# An antibody Fv against a Salmonella sulfate transporter

The target is a sulfate transporter from *Salmonella enterica*, possibly just one domain of it. The site spans a helix, a short strand and neighboring loops.

Target sequence: MTPQLTWTREAGTLMLAGELDQDVLTPLWDARVEAMTGVTRIDLSQISRVDTGGLALLAHLVNQAKKTGQCRVAVWR

Starting Fv: VH: QVQLVQSGAEVRKPGASVKVSCKASGDSFLILPTSWVRQAPGQGLEWMGGILPVNDEANYAQAFQGRVTITANESTSTAYMELSSLRSEDTAIYYCARDIGIYQGFEYWGAGTLVTVSS VL: DIQMTQSPSTLSASIGDRVTITCRASEGIDNYLAWYQQKPGKAPKLLIYKASRLQSGAPSRFSGSGSGTDFTLTISSLQPDDFATYYCQQDYDETLTFGGGTKLEIK

In silico complex, binder last:
Amino acid sequence: MTPQLTWTREAGTLMLAGELDQDVLTPLWDARVEAMTGVTRIDLSQISRVDTGGLALLAHLVNQAKKTGQCRVAVWR
Amino acid sequence: QVQLVQSGAEVRKPGASVKVSCKASGDSFLILPTSWVRQAPGQGLEWMGGILPVNDEANYAQAFQGRVTITANESTSTAYMELSSLRSEDTAIYYCARDIGIYQGFEYWGAGTLVTVSS
Amino acid sequence: DIQMTQSPSTLSASIGDRVTITCRASEGIDNYLAWYQQKPGKAPKLLIYKASRLQSGAPSRFSGSGSGTDFTLTISSLQPDDFATYYCQQDYDETLTFGGGTKLEIK
């Protein structure tokens, strides 16, 4: 299976790419603590699809970030 | 599963304002944009604007800029649309709709709120 | 704002017909186009997103095609439940716009 979700962290921004769905979210879920270290922004501009599993993961990440400060999501065009 | 529950029908006189609410269920309120779409009797659909609650960012259609204000209350998972300087042409059903926010269209719609503007 | 022009505005057809509805954008929108079905007294229902991707729960007789500025919704074999009004909608721009609608009537 070709990887369908990738992420990078750059200057406080977690950048997600590909598909954010239940079939491919496990690597990000397993890495969530490390991936979210120092993160105040989540960029979804490169995400092509989201399902309910992906939404649940995203909601969790946003809630964790808001506990430590503001979190912005770049999904608007 | 997202459900959108809208406030009840409103009657207003020309020149007044109206504020319609849209309560979302589920844990995703902060991260999904909520849009407002209206439909006058016998007419098509017209996007008015939307808000992404986590960013507290609203966008408006050009035709409504200056008359519409869209806000969100995170603690109650509720979005609001307020339309001012009402005219008879503003008589319409006002829908809230949830865009998944990643080019997937409006999958979830409220049942609509009838706003009637009459003298 | 990007203008969306639908045609025809009204279409009469019989059960079993192949039906085609078109939508044209005033500027390129890649494949960021959705199609909705609306019945009287009801909220619109999403059928197609990303120009050609069938929404979960939508009947397989519906298909979408196109990219750039010209888009088509096709119903391969019209059923009684398909008599409704159809709208296209671009979600390419930060301000979204709907087409004027196509009312599909029984012949």

Every structure and outcome here is computed, not measured. Numbering runs sequentially along each chain. Binder residues are labeled VH or VL, and unlabeled residues belong to the target. Each trial modifies the parent sequence, the best design so far.

## CDR-H3 and its surroundings

Trial 1 changes VH aspartate 27 to tryptophan and VH tyrosine 103 to tryptophan, leaving the predicted hold on the target about as it was. VH Asp27 only grazes Ala59, whereas its replacement lies against Leu55 and Ala56. VH Trp103 trades the tyrosine's contact with Arg77 for Ser45, Ser48 and Val75. The added surface brings no clear gain.

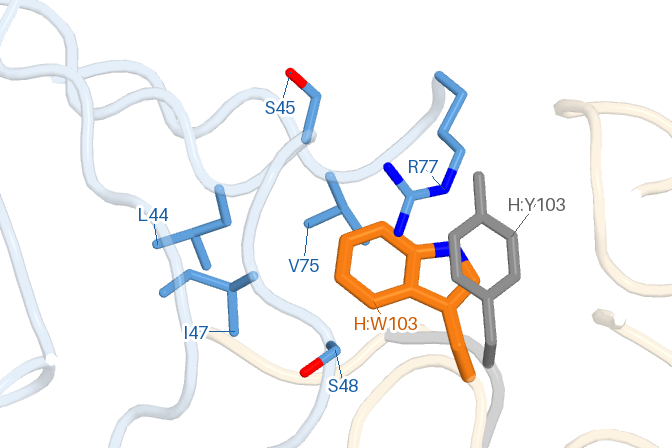
VH tyrosine 103 to tryptophan near Ser45, Ser48, Val75 and Arg77, with the old side chain gray, the new one orange and target residues blue. Here and below, any dashes link polar atoms that lie close in one sampled model; the description keeps to bonds found in a majority of the models.

With VH isoleucine 102 to leucine in trial 2, the binder is expected to bind about as tightly. Leucine keeps the contacts with Leu44 and Val50 and also reaches Ile47. This nonpolar patch seems to accept either shape.

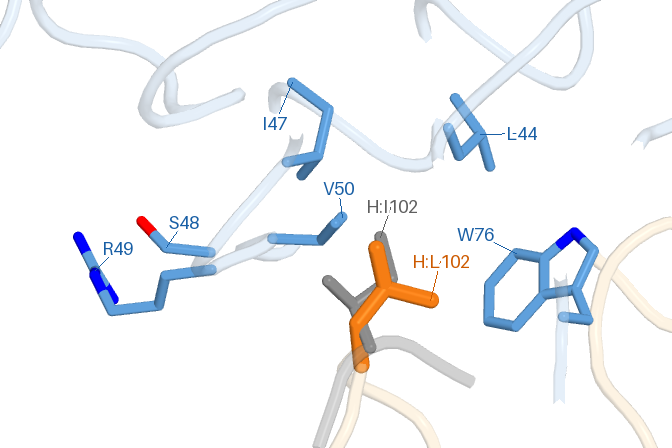
VH isoleucine 102 to leucine beside Leu44, Ile47 and Val50.

Trial 3 pairs VH valine 54 to leucine with VL aspartate 91 to asparagine, and per the model probably impairs recognition. In the parent sequence, VH Val54 rests against Val73 and VL Asp91 brushes Arg77. The variant cannot be placed reliably, so crowding near Val73 and the loss of a charge near Arg77 are only possible causes.

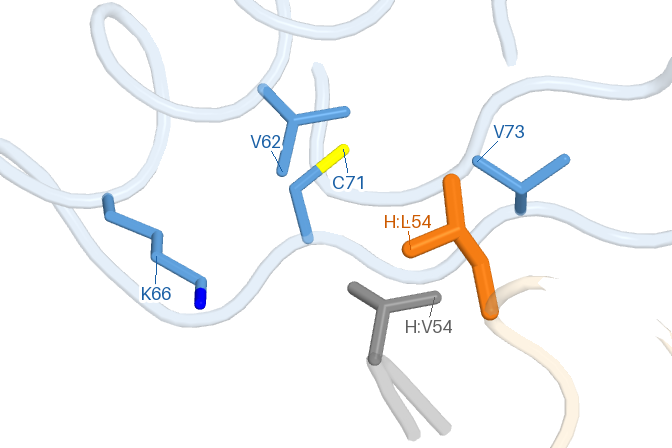
VH valine 54 to leucine near Val62, Lys66, Cys71 and Val73.

Trial 4 combines VH proline 33 to alanine, VH isoleucine 51 to glutamine and VH leucine 52 to phenylalanine, with a likely neutral binding outlook. VH positions 33 and 51 lose touch with Trp76, and VH Phe52 keeps Val75 and Trp76 but lets go of Val73. New contacts, from VH Ile102 to Arg49 and VH Gln104 to Val50, may compensate.

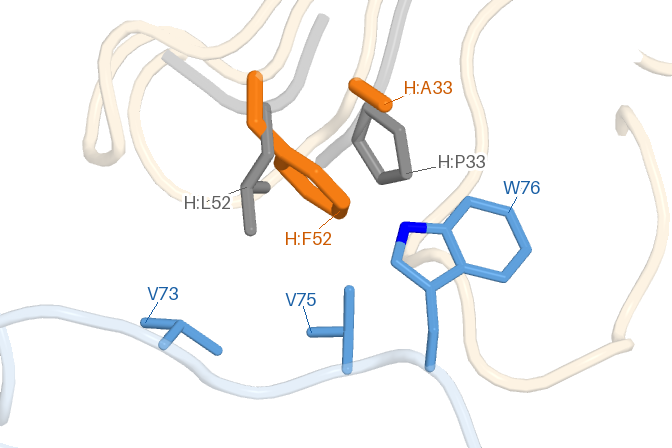
VH leucine 52 to phenylalanine and VH proline 33 to alanine beside Val73, Val75 and Trp76.

In trial 5, VH isoleucine 100 to phenylalanine leaves the modelled grip essentially unchanged. The ring settles against Val50 and Leu55, which isoleucine only skims, yet filling this space appears to add little.

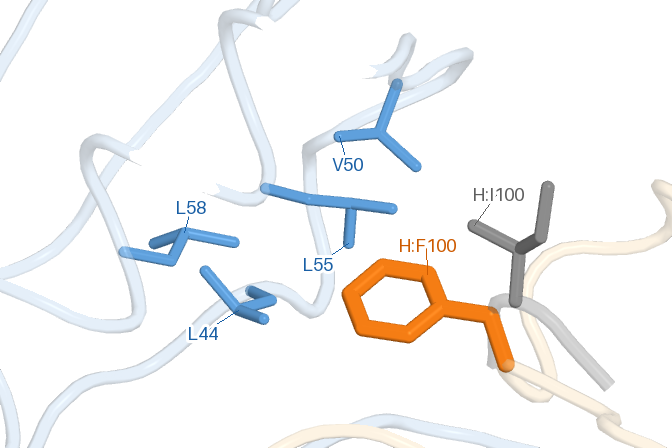
VH isoleucine 100 to phenylalanine near Val50 and Leu55.

## Around the strand and loops

With VL glutamate 94 to aspartate in trial 6, binding is expected to be about as tight. Neither side chain makes lasting contact with the target here, and the charge stays the same.

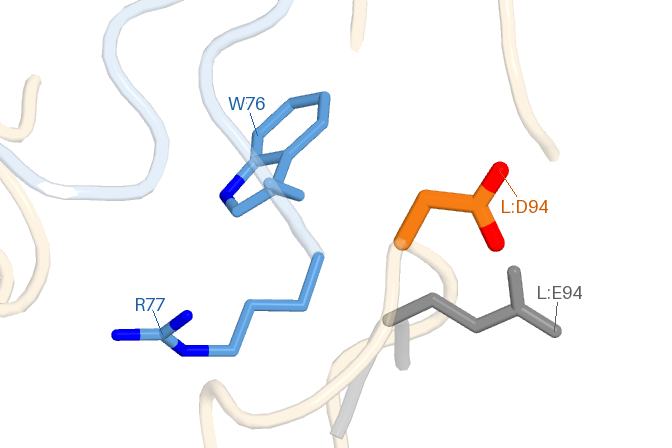
VL glutamate 94 to aspartate, shown with Trp76 and Arg77.

Trial 7 changes VH aspartate 27 to glycine, VH leucine 52 to glutamine and VH valine 54 to glycine, which the model suggests weakens recognition. No dependable binding mode emerges. VH Asp27 has only a glancing contact with Ala59 to lose, but VH Leu52 and VH Val54 together cover Val73, Val75 and Trp76. Removing that nonpolar cover is a plausible cause, though the glycines could also loosen the loops.

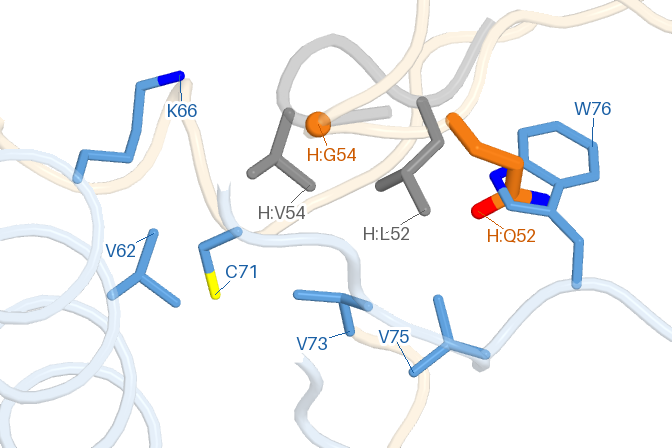
VH leucine 52 to glutamine and VH valine 54 to glycine, overlaid on the parent's pose near Val73, Val75 and Trp76.

For trial 8, VH proline 33 to tyrosine, VH leucine 52 to isoleucine and VH isoleucine 100 to lysine, the binding outlook is likely negative. The first two original residues touch Trp76, and the third sits near Val50 and Leu55. A lysine would be poorly suited to those greasy neighbors, but the variant's placement is uncertain and no replacement can be singled out.

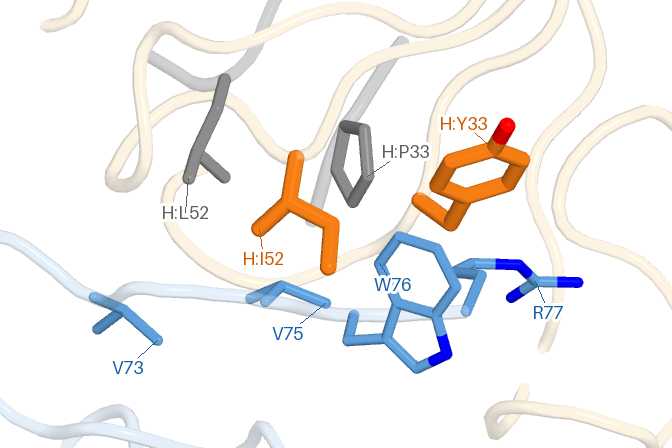
VH leucine 52 to isoleucine and VH proline 33 to tyrosine near Val73, Val75 and Trp76.

In trial 9, VH isoleucine 102 to aspartate loosens the predicted hold. The isoleucine's contacts with Leu44 and Val50 give way to an unsettled model. Since leucine is tolerated here, the likely problem is the cost of pulling a charged group out of water and into a nonpolar patch.

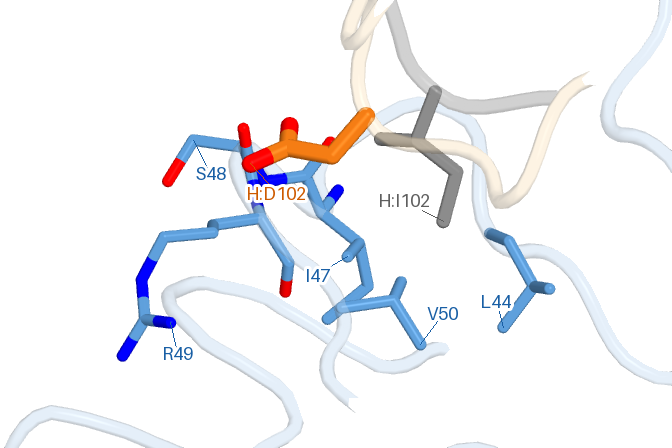
VH isoleucine 102 to aspartate, overlaid on the parent's pose beside Leu44, Ile47 and Val50.

## CDR-H1 and the helix

With VH serine 28 to phenylalanine in trial 10, the binder is expected to bind more tightly, and this becomes the parent sequence. Serine makes no consistent contact, while the ring lies across Leu55, Ala56 and Ala59. Small alanines leave room for a flat ring, and burying this surface probably explains the gain. Elsewhere, VH Asn55 adds a backbone hydrogen bond with Arg72.

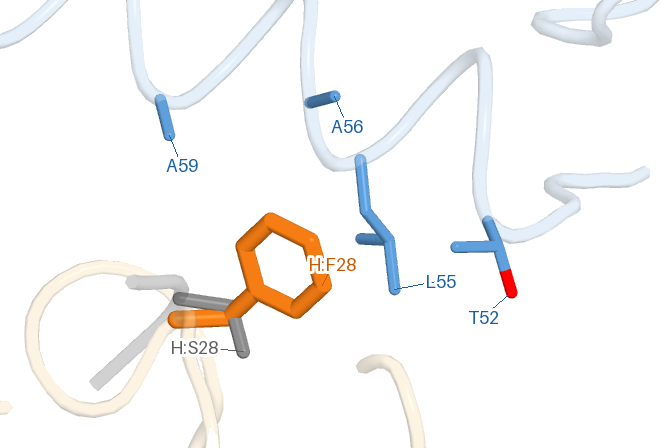
VH serine 28 to phenylalanine beside Thr52, Leu55, Ala56 and Ala59.

Per the model, trial 11's VH leucine 30 to tyrosine probably leaves recognition intact. Leucine lightly touches Val62, Asn63 and Lys66. Tyrosine sits more firmly against Val62 and Lys66 and hydrogen-bonds to the lysine, while VL Leu96 meets Trp76. These contacts do not explain the flat result, and the parent sequence stays.

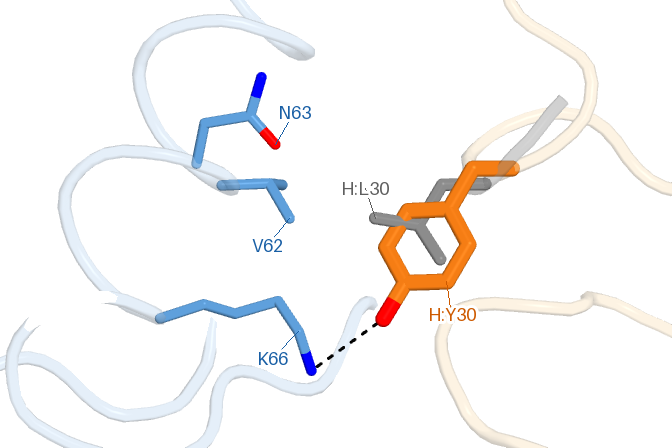
VH leucine 30 to tyrosine near Val62, Asn63 and Lys66.

## The rim of the site

Trial 12 pairs VH glutamate 57 to glutamine with VL glutamate 94 to methionine, and binding is predicted to suffer. The salt bridge from VH Glu57 to Arg72 dwindles to a faint contact. VL Glu94 leans on Trp76 in the current parent sequence, whereas methionine turns to Arg77. Both replacements remove a negative charge near target arginines, and either could contribute.

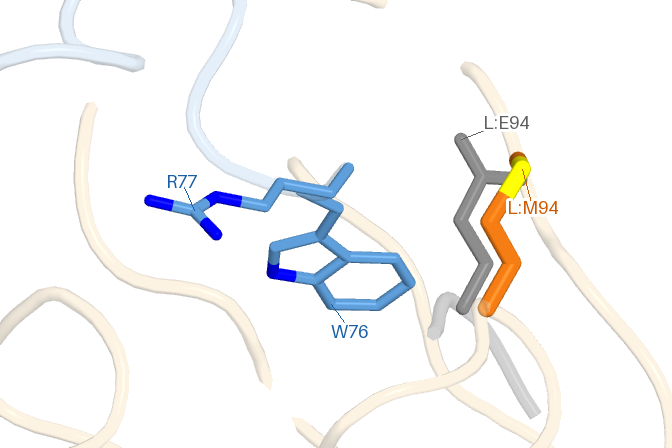
VL glutamate 94 to methionine beside Trp76 and Arg77.

In trial 13, VH tyrosine 103 to arginine tightens the modelled hold and is carried forward. Tyrosine hydrogen-bonds to the Val75 backbone and to Arg77, which it also leans against. Arginine gives up Arg77, keeps the backbone bond and lies along Val75 and Trp76. Its long, flexible chain may combine hydrogen bonding and close fit better than tyrosine or tryptophan.

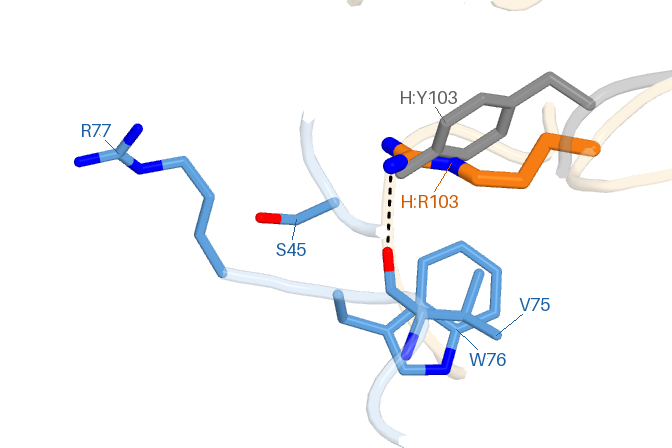
VH tyrosine 103 to arginine near Val75, Trp76 and Arg77.

With VH proline 33 to leucine and VL arginine 53 to asparagine in trial 14, tighter binding is expected, and both join the parent sequence. VH Leu33 reaches Trp76, which the proline no longer touches steadily. VL Asn53 makes no lasting contact but removes a positive charge from beside Arg49. Better packing, reduced repulsion or both could be responsible.

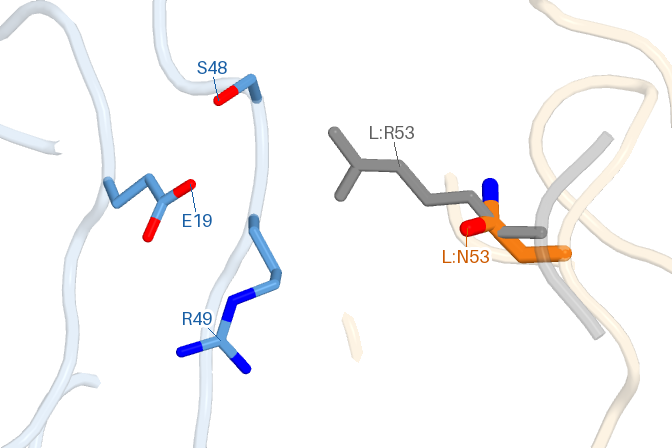
VL arginine 53 to asparagine, shown with Glu19, Ser48 and Arg49.

Trial 15 changes VL aspartate 30 to phenylalanine and VL tyrosine 92 to leucine, which probably impairs recognition in the model. VL position 30 stays clear of the target, and VL position 92 swaps a slight contact with Trp76 for one with Arg77. The damage may be indirect: VH Arg103 loses its contact and hydrogen bond with Val75, and VL Asp91 its backbone hydrogen bond with Trp76. New contacts from VH Phe28 to Thr52 and VH Ile100 to Leu55 apparently fail to compensate.

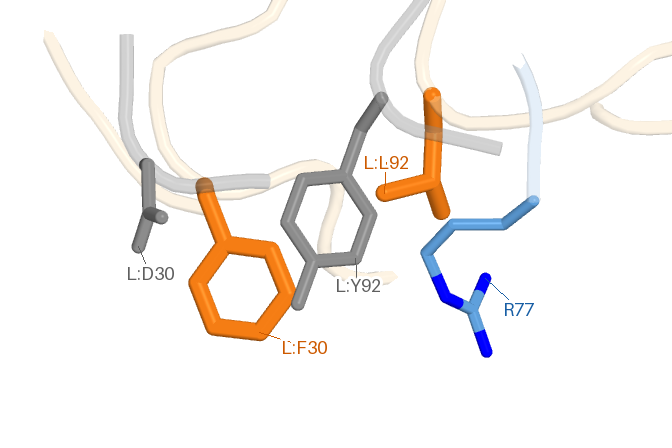
VL tyrosine 92 to leucine and VL aspartate 30 to phenylalanine, shown with Arg77.

Trial 16 combines VH leucine 33 to phenylalanine, VH isoleucine 100 to glycine and VL aspartate 93 to threonine. The binding outlook is likely positive, and all are kept. VH Phe33 still meets Trp76, VH Gly100 still skims Leu55, and VL Thr93 retains the backbone hydrogen bond with Trp76. VH Phe28 extends to Thr52. An aromatic partner may suit the tryptophan, but such similar contacts leave the source of the gain unclear.

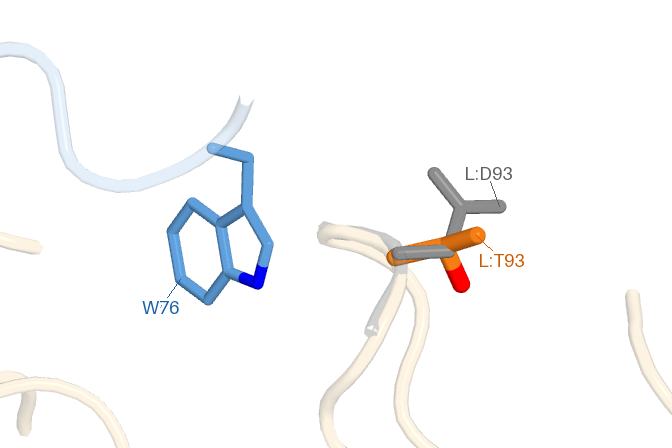
VL aspartate 93 to threonine beside Trp76.

## What this target wants

The best design carries VH Phe28, Phe33, Gly100 and Arg103, with VL Asn53 and Thr93. It is predicted to bind far better than the starting Fv, with a confidently modelled interface.

Best design: VH: QVQLVQSGAEVRKPGASVKVSCKASGDFFLILFTSWVRQAPGQGLEWMGGILPVNDEANYAQAFQGRVTITANESTSTAYMELSSLRSEDTAIYYCARDGGIRQGFEYWGAGTLVTVSS VL: DIQMTQSPSTLSASIGDRVTITCRASEGIDNYLAWYQQKPGKAPKLLIYKASNLQSGAPSRFSGSGSGTDFTLTISSLQPDDFATYYCQQDYTETLTFGGGTKLEIK

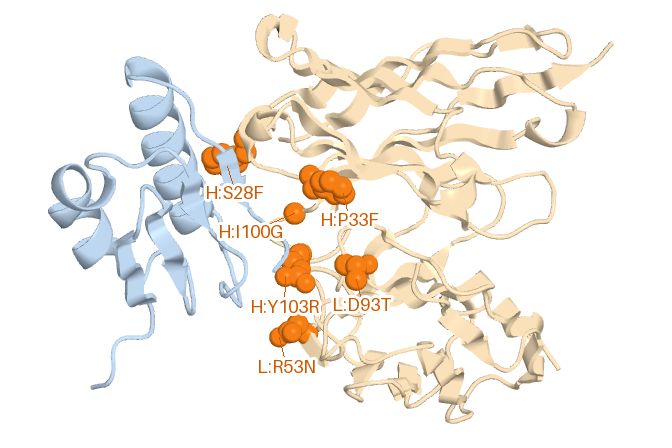
The final complex, with the target pale blue, the binder pale orange and side chains that differ from the start as orange spheres.

The predictions favor nonpolar cover on the helix: an aromatic ring at VH 28 across Thr52, Leu55, Ala56 and Ala59, supported by VH Ile31 and Leu32. At VH 102 they favor isoleucine or leucine against Leu44 and Val50. Around Val75 and Trp76 they favor arginine at VH 103, while leucine or phenylalanine at VH 33 appears in improved combinations.

The best model also keeps nonpolar VH Leu52 and Val54 against Val73, and salt bridges from VH Glu57 to Arg72 and VH Glu74 to Lys66. VH Asn55, VH Gln104 and VL Lys50 hydrogen-bond to the target's backbone.

The clearest thing to avoid is a negative charge at VH 102. Combined replacements also caution against stripping the nonpolar cover from Val73, neutralizing acids near Arg72 and Arg77, or disturbing the hydrogen bonds at Val75 and Trp76. Extra bulk at VH 27, 30 or 100 adds contacts without a clear predicted benefit.